Designing a minibinder for ubiquitin-related modifier 1 homolog

The target is ubiquitin-related modifier 1 homolog from Drosophila willistoni.

Target sequence: MANDLKLILELSAGAELLFGNIKRRQLSLDGSQKWTIGSLLKWMHANILTRSPELFIQGDTVRPGILVLVNDTDWELLGGLDYELQQNDNILFISTLHGG

Starting binder: MSEEEERLAEKRRELAAIAILAYRAYRERHKEDAKEAEKLYEEIIEAIKKAKSEEEKIKHIKEFINWLKENQ

Modelled complex:
């Protein structure tokens, strides 16, 4: 509990295709380190992204056209990549397919 | 998660995308004159954080979307 950071990870509108067609999963991350959306993206790329990383990640951020929501809030209002993850956060990635 | 719960979660996710895009467009049009929308958004976000079901979240998101449409 205190040693793990628990998150709900959701993917929608085609983004789930890049992660084994799983629209919702629970993640348990090492709670002894600081996690941001930026470090979460690196973790997802290394650990659960199954194909076509260029359709999800561009540089250090999401590909243009991917919406990122923290507890249904636009991540841009919360600091984007620098948002520090909180216990039981719901992180949602939605593909709009417009940035390609 | 039950099939009904997933269907509601999918609807919530779709509506959240609509709300995000609509609110971004609203702020672009109104710039510094968006304070009423900012207050409502903050209230909606708090309500969503307290919501116990996907149905409650959906209701709050729809309320915000409707406000944006009426106040373009």
């Amino acid at each position: 509990m205190a040693n793990d950071l628990k998150l709900i990870l959701e993917l929608s509108a085609g983004a789930e295709l890049l992660f084994g067609n799983i629209k919702r999963r629970q993640l348990s991350l090492d709670g002894s380190q600081k996690w941001t959306i930026g470090s979460l993206l690196k973790w997802m790329h290394a650990n659960i992204l199954t194909r076509s990383p260029e359709l999800f990640i561009q540089g250090d951020t999401v590909r243009p056209g991917i919406l990122v929501l923290v507890n249904d809030t636009d991540w841009e209002l919360l600091g984007g990549l620098d948002y520090e993850l909180q216990q039981n956060d719901n992180i949602l990635f939605i593909s709009t397919l417009h940035g390609g | 998660m039950s099939e009904e719960e997933e269907r509601l979660a999918e609807k919530r996710r779709e509506l959240a995308a609509i709300a995000i895009l609509a609110y971004r467009a609203y702020r672009e049009r109104h710039k510094e004159d968006a304070k009423e929308a900012e207050k409502l958004y903050e209230e909606i976000i708090e309500a969503i954080k307290k919501a116990k079901s996907e149905e409650e979240k959906i209701k709050h998101i729809k309320e915000f979307i409707n406000w944006l449409k009426e106040n373009q």

All structures and binding outcomes here are computed predictions rather than measurements.

Round 1. How does the binder replacement K57M alter recognition of the target?

Result: Predicted recognition is worse than for the reference, the best design so far and here the starting one. Neither side chain at this helix 3 position keeps steady contact with the target. The binder shifts and loses salt bridges to target K23 and E10, so the effect may be indirect.

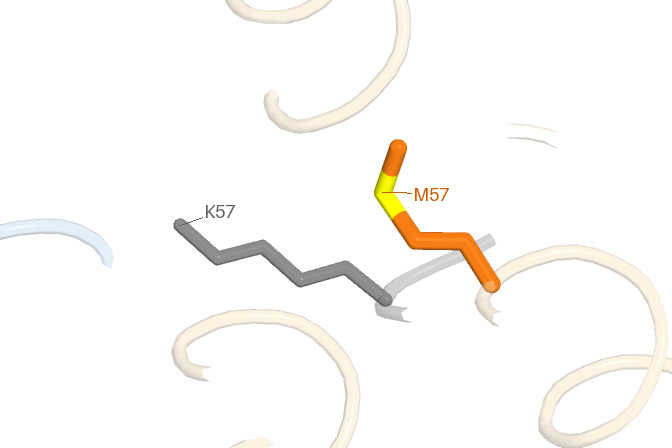
K57M, with the old side chain gray and the new one orange; target residues, blue in close-ups, are too distant to appear. Each close-up shows one of several predicted models, with close polar atoms joined by dashes; some don't hold up in repeat predictions, and the text doesn't count them.

Round 2. Would I20R hurt the binder's predicted grip?

Result: Yes, it is expected to weaken binding greatly. In helix 1, I20 rests against target L69 and D74, whereas the arginine variant has no reliable placement. A long, charged side chain probably suits this partly hydrophobic spot poorly.

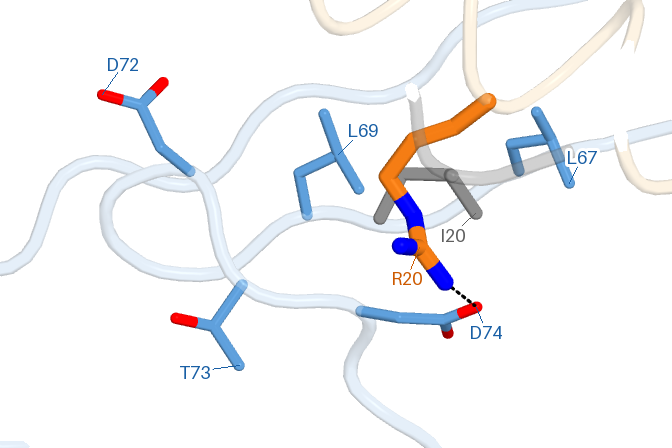
I20R beside target L67, L69 and D74.

Round 3. What effect does A16L have on recognition?

Result: Predicted recognition suffers. Alanine in helix 1 only grazes target L69 and D72, and leucine packs against both. However, binder R12 loses its salt bridge to target E10, and binder R13 leaves target S12, suggesting that the bulk unsettles its neighbours.

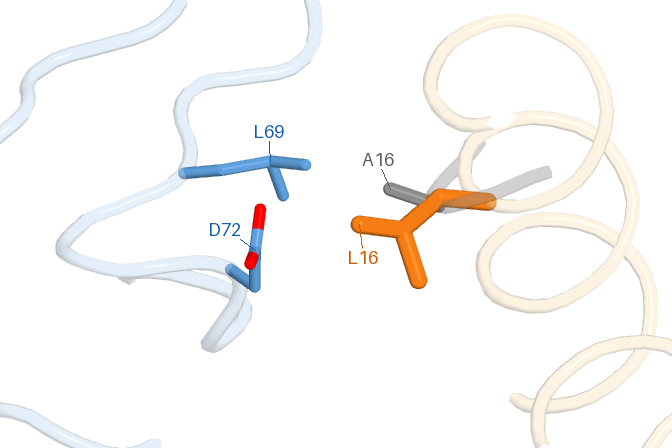
A16L beside target L69 and D72.

Round 4. How do A16V and I20K together alter recognition?

Result: Predicted recognition worsens sharply. The original residues face target L69, D72 and D74, but the variant cannot be placed with confidence. As with I20R, a charge at position 20 is a plausible cause, though valine may contribute.

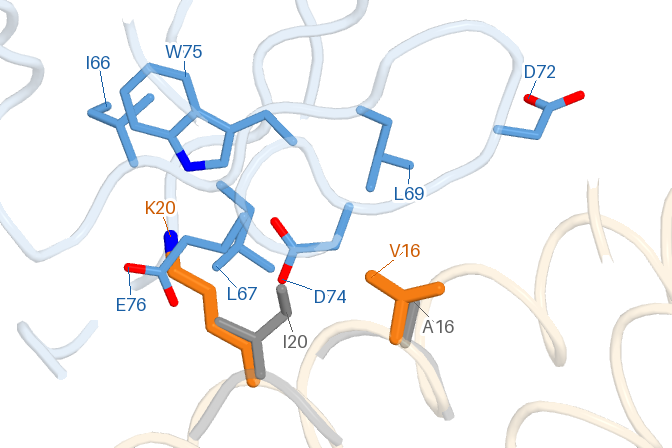
I20K and A16V near target L67, L69, D72 and D74.

Round 5. Would A17F with R24H loosen the modelled grip?

Result: Yes, predicted binding is far weaker. In the reference's helix 1, A17 sits against target I94, and R24 forms salt bridges with target D74 and E76. No dependable complex emerges for the variant. Crowding, lost charge pairing or both could be responsible.

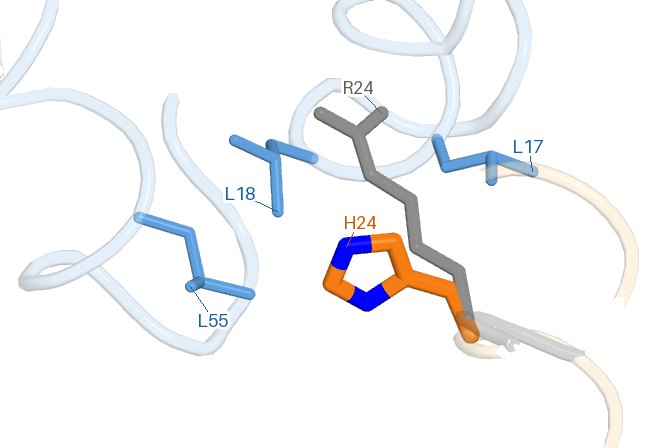
R24H with target L17, L18 and L55.

Round 6. Could you explain the effect of A9Y on recognition?

Result: Recognition suffers in the prediction. Alanine in helix 1 scarcely reaches target R24, while tyrosine hydrogen-bonds to target E10. The binder shifts, and its E10 and R12 lose salt bridges to target K23 and E10, respectively. The new contacts apparently do not compensate.

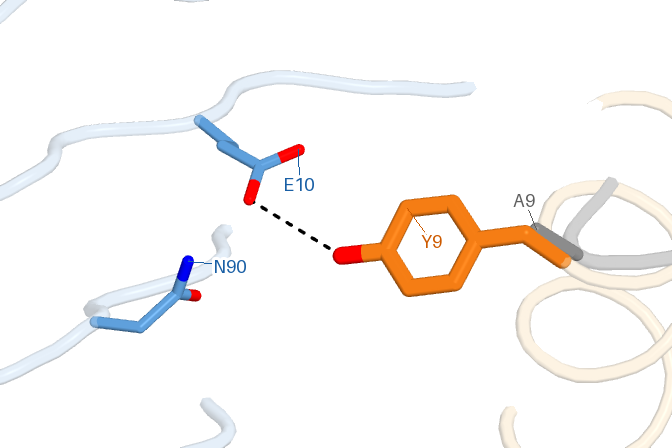
A9Y beside target E10 and N90.

Round 7. How does Y23L change the way the binder recognises the target?

Result: Predicted recognition worsens. Tyrosine in helix 1 brushes target L77, and leucine makes no lasting contact. Salt bridges are both gained and lost elsewhere, so the contacts offer no clear explanation.

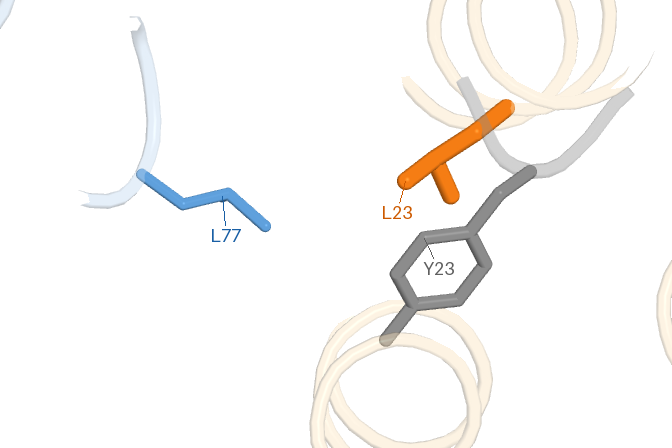
Y23L near target L77.

Round 8. Would A9R hurt the predicted grip?

Result: No, it is expected to improve it, and A9R enters the reference. Alanine's faint contact with target R24 gives way to a salt bridge with target E10. The binder shifts, its R13 pairing with target D72 and its L21 reaching target T96 and H98. The bridges lost with A9Y are lost here too, which suggests that a positive charge compensates better than tyrosine's hydrogen bond.

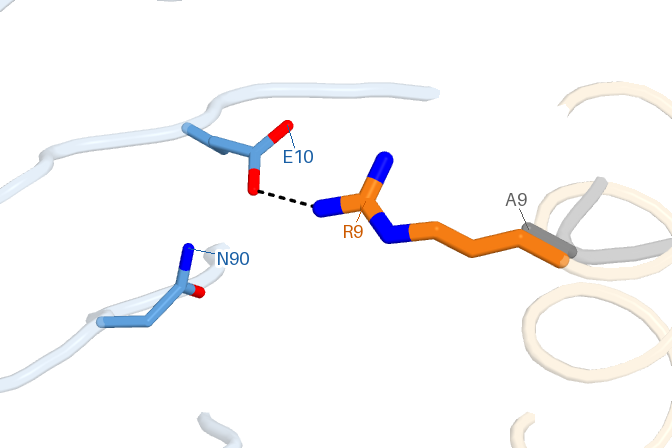
A9R beside target E10 and N90.

Round 9. What does L21S do to recognition?

Result: Predicted recognition looks essentially the same, and the reference keeps leucine. This helix 1 residue lies against target L67, T96 and H98, which serine only skims. That packing seems to add little.

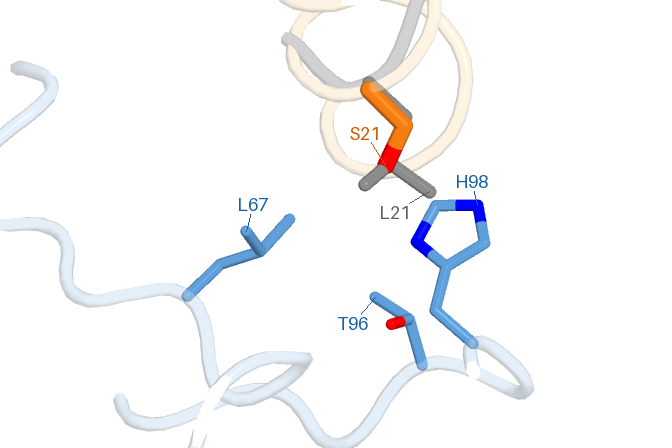
L21S beside target L67, T96 and H98.

Round 10. How do R9E and R24V alter recognition?

Result: Predicted recognition is far worse. The arginines' salt bridges to target E10, D74 and E76 disappear. The binder sits differently, with E9 lacking a steady partner and V24 against target G14 and I94. Losing positive charge opposite these acidic residues probably matters, but the replacements cannot be judged separately.

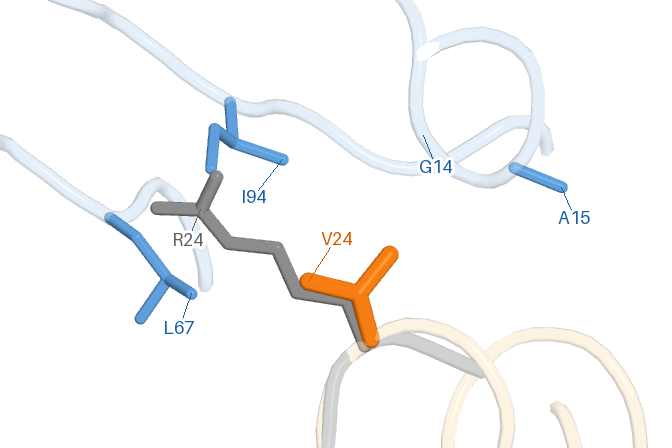
R24V near target G14, A15, L67 and I94.

Round 11. Would L21Q with K49S weaken the modelled grip?

Result: Yes, predicted binding weakens. Glutamine retains leucine's contacts with target L67 and T96 but not H98, while serine in helix 2 loses lysine's glancing contact with target T73. Binder E10 also comes near target E10, a possible repulsion that cannot be assigned to either replacement alone.

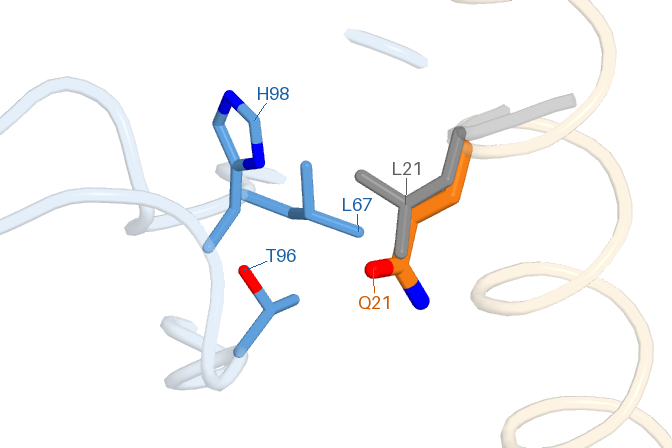
L21Q beside target L67, T96 and H98.

Round 12. Could you help me understand how R13M affects recognition?

Result: Predicted recognition improves, and R13M is carried forward. Arginine in helix 1 pairs with target E10 and D72, hydrogen-bonds to N90 and lies against L92. Methionine keeps only the L92 contact, while binder E10 regains its bridge to target K23. A nonpolar side chain may suit this strand leucine better, since charged groups pay a price for shedding water.

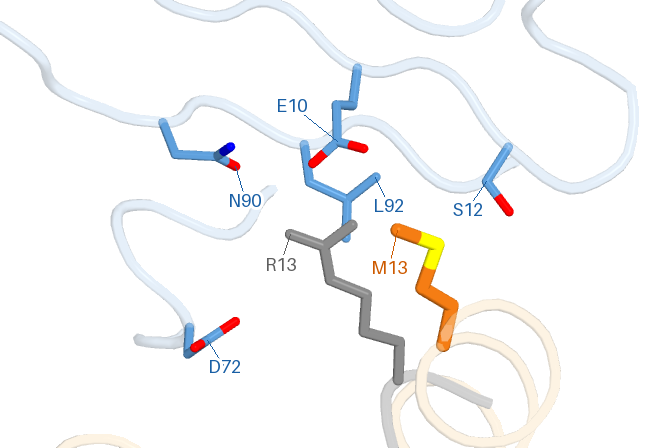
R13M among target E10, D72, N90 and L92.

Round 13. How do M13W and L21T alter recognition?

Result: Predicted recognition improves slightly, and both join the reference. Tryptophan extends methionine's contact with target L92 across E10 and S12. Threonine gives up leucine's packing against target L67 and T96, only brushing L67 and H98. The broad ring may supply the gain, but this round does not isolate it.

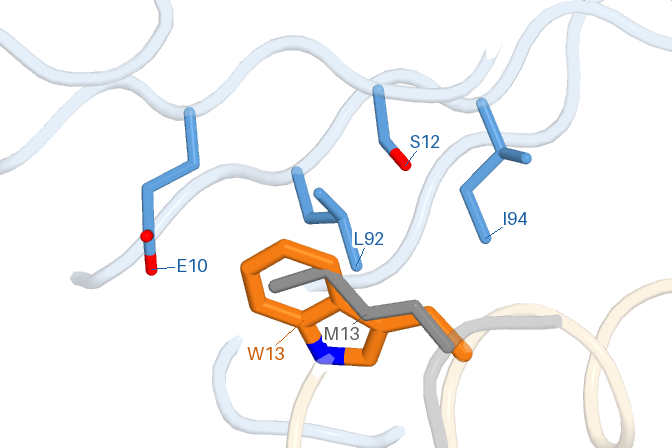
M13W beside target E10, S12, L92 and I94.

Round 14. Would R24Y with Y41W hurt the predicted grip?

Result: Yes, binding is expected to be much weaker. In the reference, R24 pairs with target D74 and E76, while Y41 in helix 2 hydrogen-bonds to target D74 and packs against D74 and L77. The variant has no trustworthy placement, possibly because both residues help hold this acidic patch.

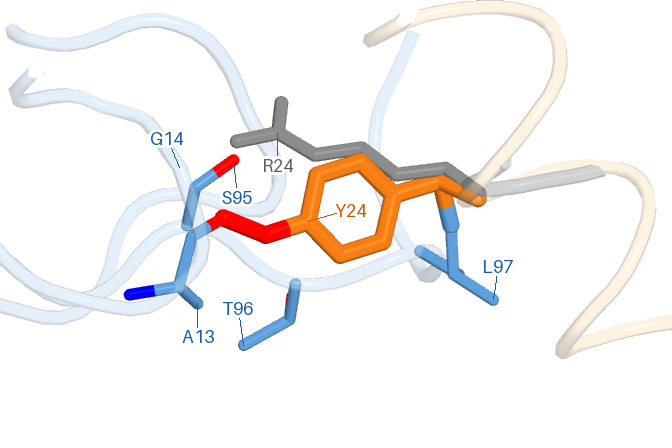
R24Y with target A13, G14, S95, T96 and L97.

Round 15. What is the effect of R12K on recognition?

Result: Predicted recognition is about the same, so R12 stays. Either side chain reaches from helix 1 to form a salt bridge with target D72, and lysine also packs against it. Charge seems to matter more than exact shape.

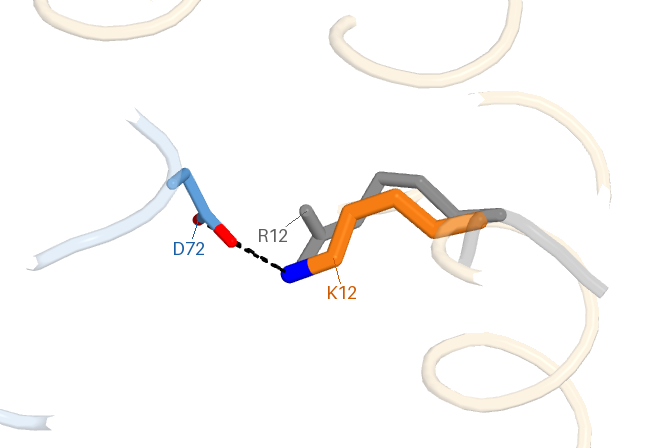
R12K beside target D72.

Round 16. How does Y41W alone alter recognition?

Result: Predicted recognition worsens greatly. Tryptophan loses tyrosine's hydrogen bond to target D74 and makes only marginal contact with D74 and L77. Tyrosine's hydroxyl and smaller ring probably fit this site closely. This replacement could account for the drop in round 14, though that does not show R24Y to be harmless.

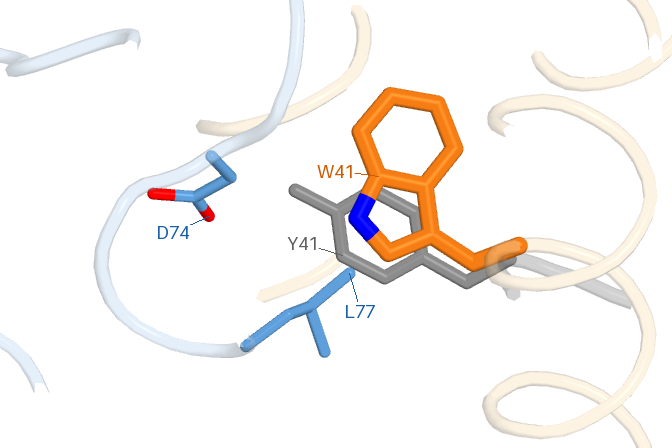
Y41W beside target D74 and L77.

Round 17. Would I45H loosen the modelled grip?

Result: No, predicted binding improves, and I45H enters the reference. Isoleucine in helix 2 rests on target T73. Histidine keeps that contact, reaches target L77 and hydrogen-bonds to the backbone of D74. A ring that can both pack and hydrogen-bond appears well suited to this target loop.

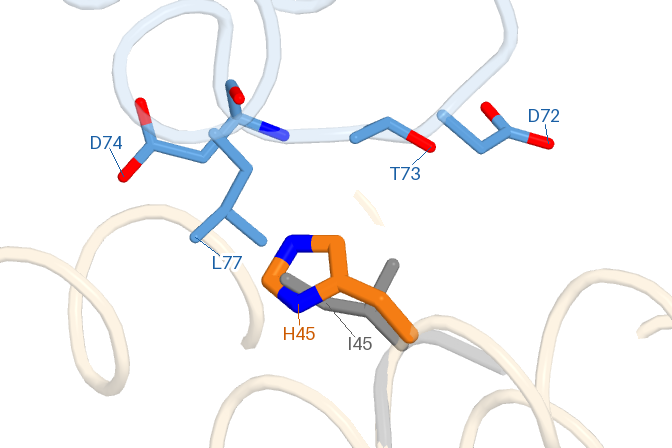
I45H beside target D72, T73, D74 and L77.

Round 18. Can you explain what W13R does to recognition?

Result: Predicted recognition suffers slightly, so W13 stays. Arginine still touches target L92 but trades tryptophan's packing against target E10 and S12 for a salt bridge with E10. As in round 12, uncharged packing seems preferable here, although the margin is small.

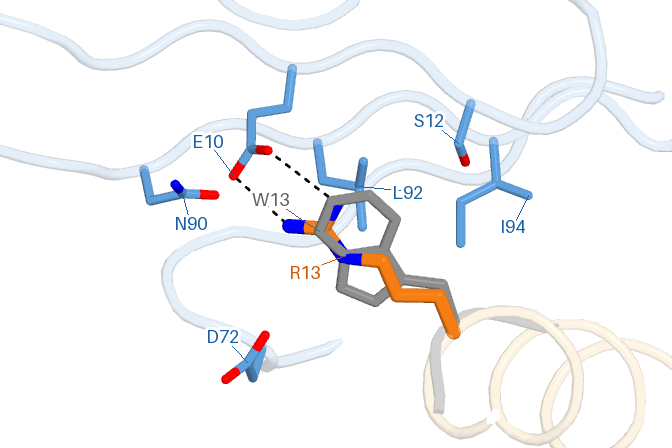
W13R among target E10, S12 and L92.

Round 19. How does R9K alter recognition?

Result: Predicted recognition is essentially unchanged, and R9 stays. Lysine preserves the salt bridge to target E10. It avoids arginine's close approach to the positively charged target R24, without evident benefit.

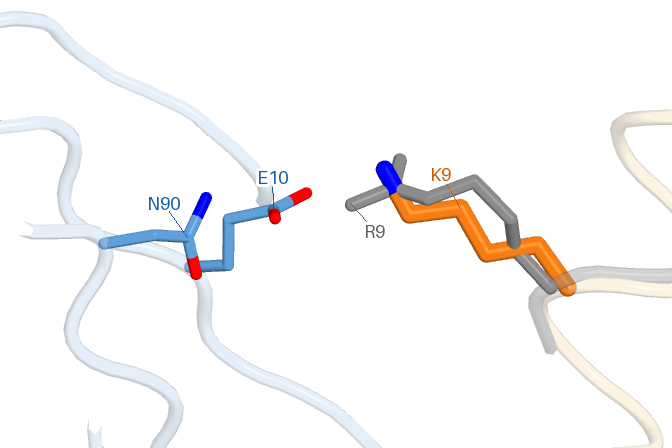
R9K beside target E10 and N90.

The best design overall is the reference from round 17. It carries A9R, R13W, L21T and I45H, ranks far above the start and has a confidently predicted interface.

Final binder: MSEEEERLREKRWELAAIAITAYRAYRERHKEDAKEAEKLYEEIHEAIKKAKSEEEKIKHIKEFINWLKENQ

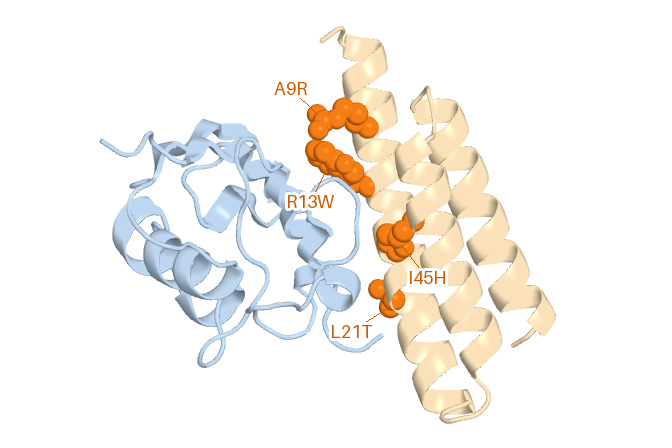
The final complex, with the target pale blue, the binder pale orange and side chains that differ from the start as orange spheres.

What does this target want from a binder? The predictions favor positive side chains along helix 1, facing its acidic residues. Arginine or lysine serves at binder position 9 for target E10 and at position 12 for target D72. Binder R24 pairs with target D74 and E76, and every variant replacing it fares far worse, although each carries another replacement. In the final model, binder R27 and K57 add bridges to target E76 and D72, respectively.

Among these charges, the predictions favor a large uncharged residue at binder position 13 over target L92, and isoleucine at 20 against target L67 and L69, with alanine retained at 17 beside target I94. On helix 2, they favor tyrosine at 41 and histidine at 45, both combining packing against target L77 with a hydrogen bond at target D74. Binder position 21 tolerates a small polar residue.

The predictions argue against a positive charge at binder position 20, tryptophan at 41, tyrosine at 9 and leucine at 16. They also favor keeping binder Y23 and K57, whose replacements rank worse even though these residues start with little or no target contact.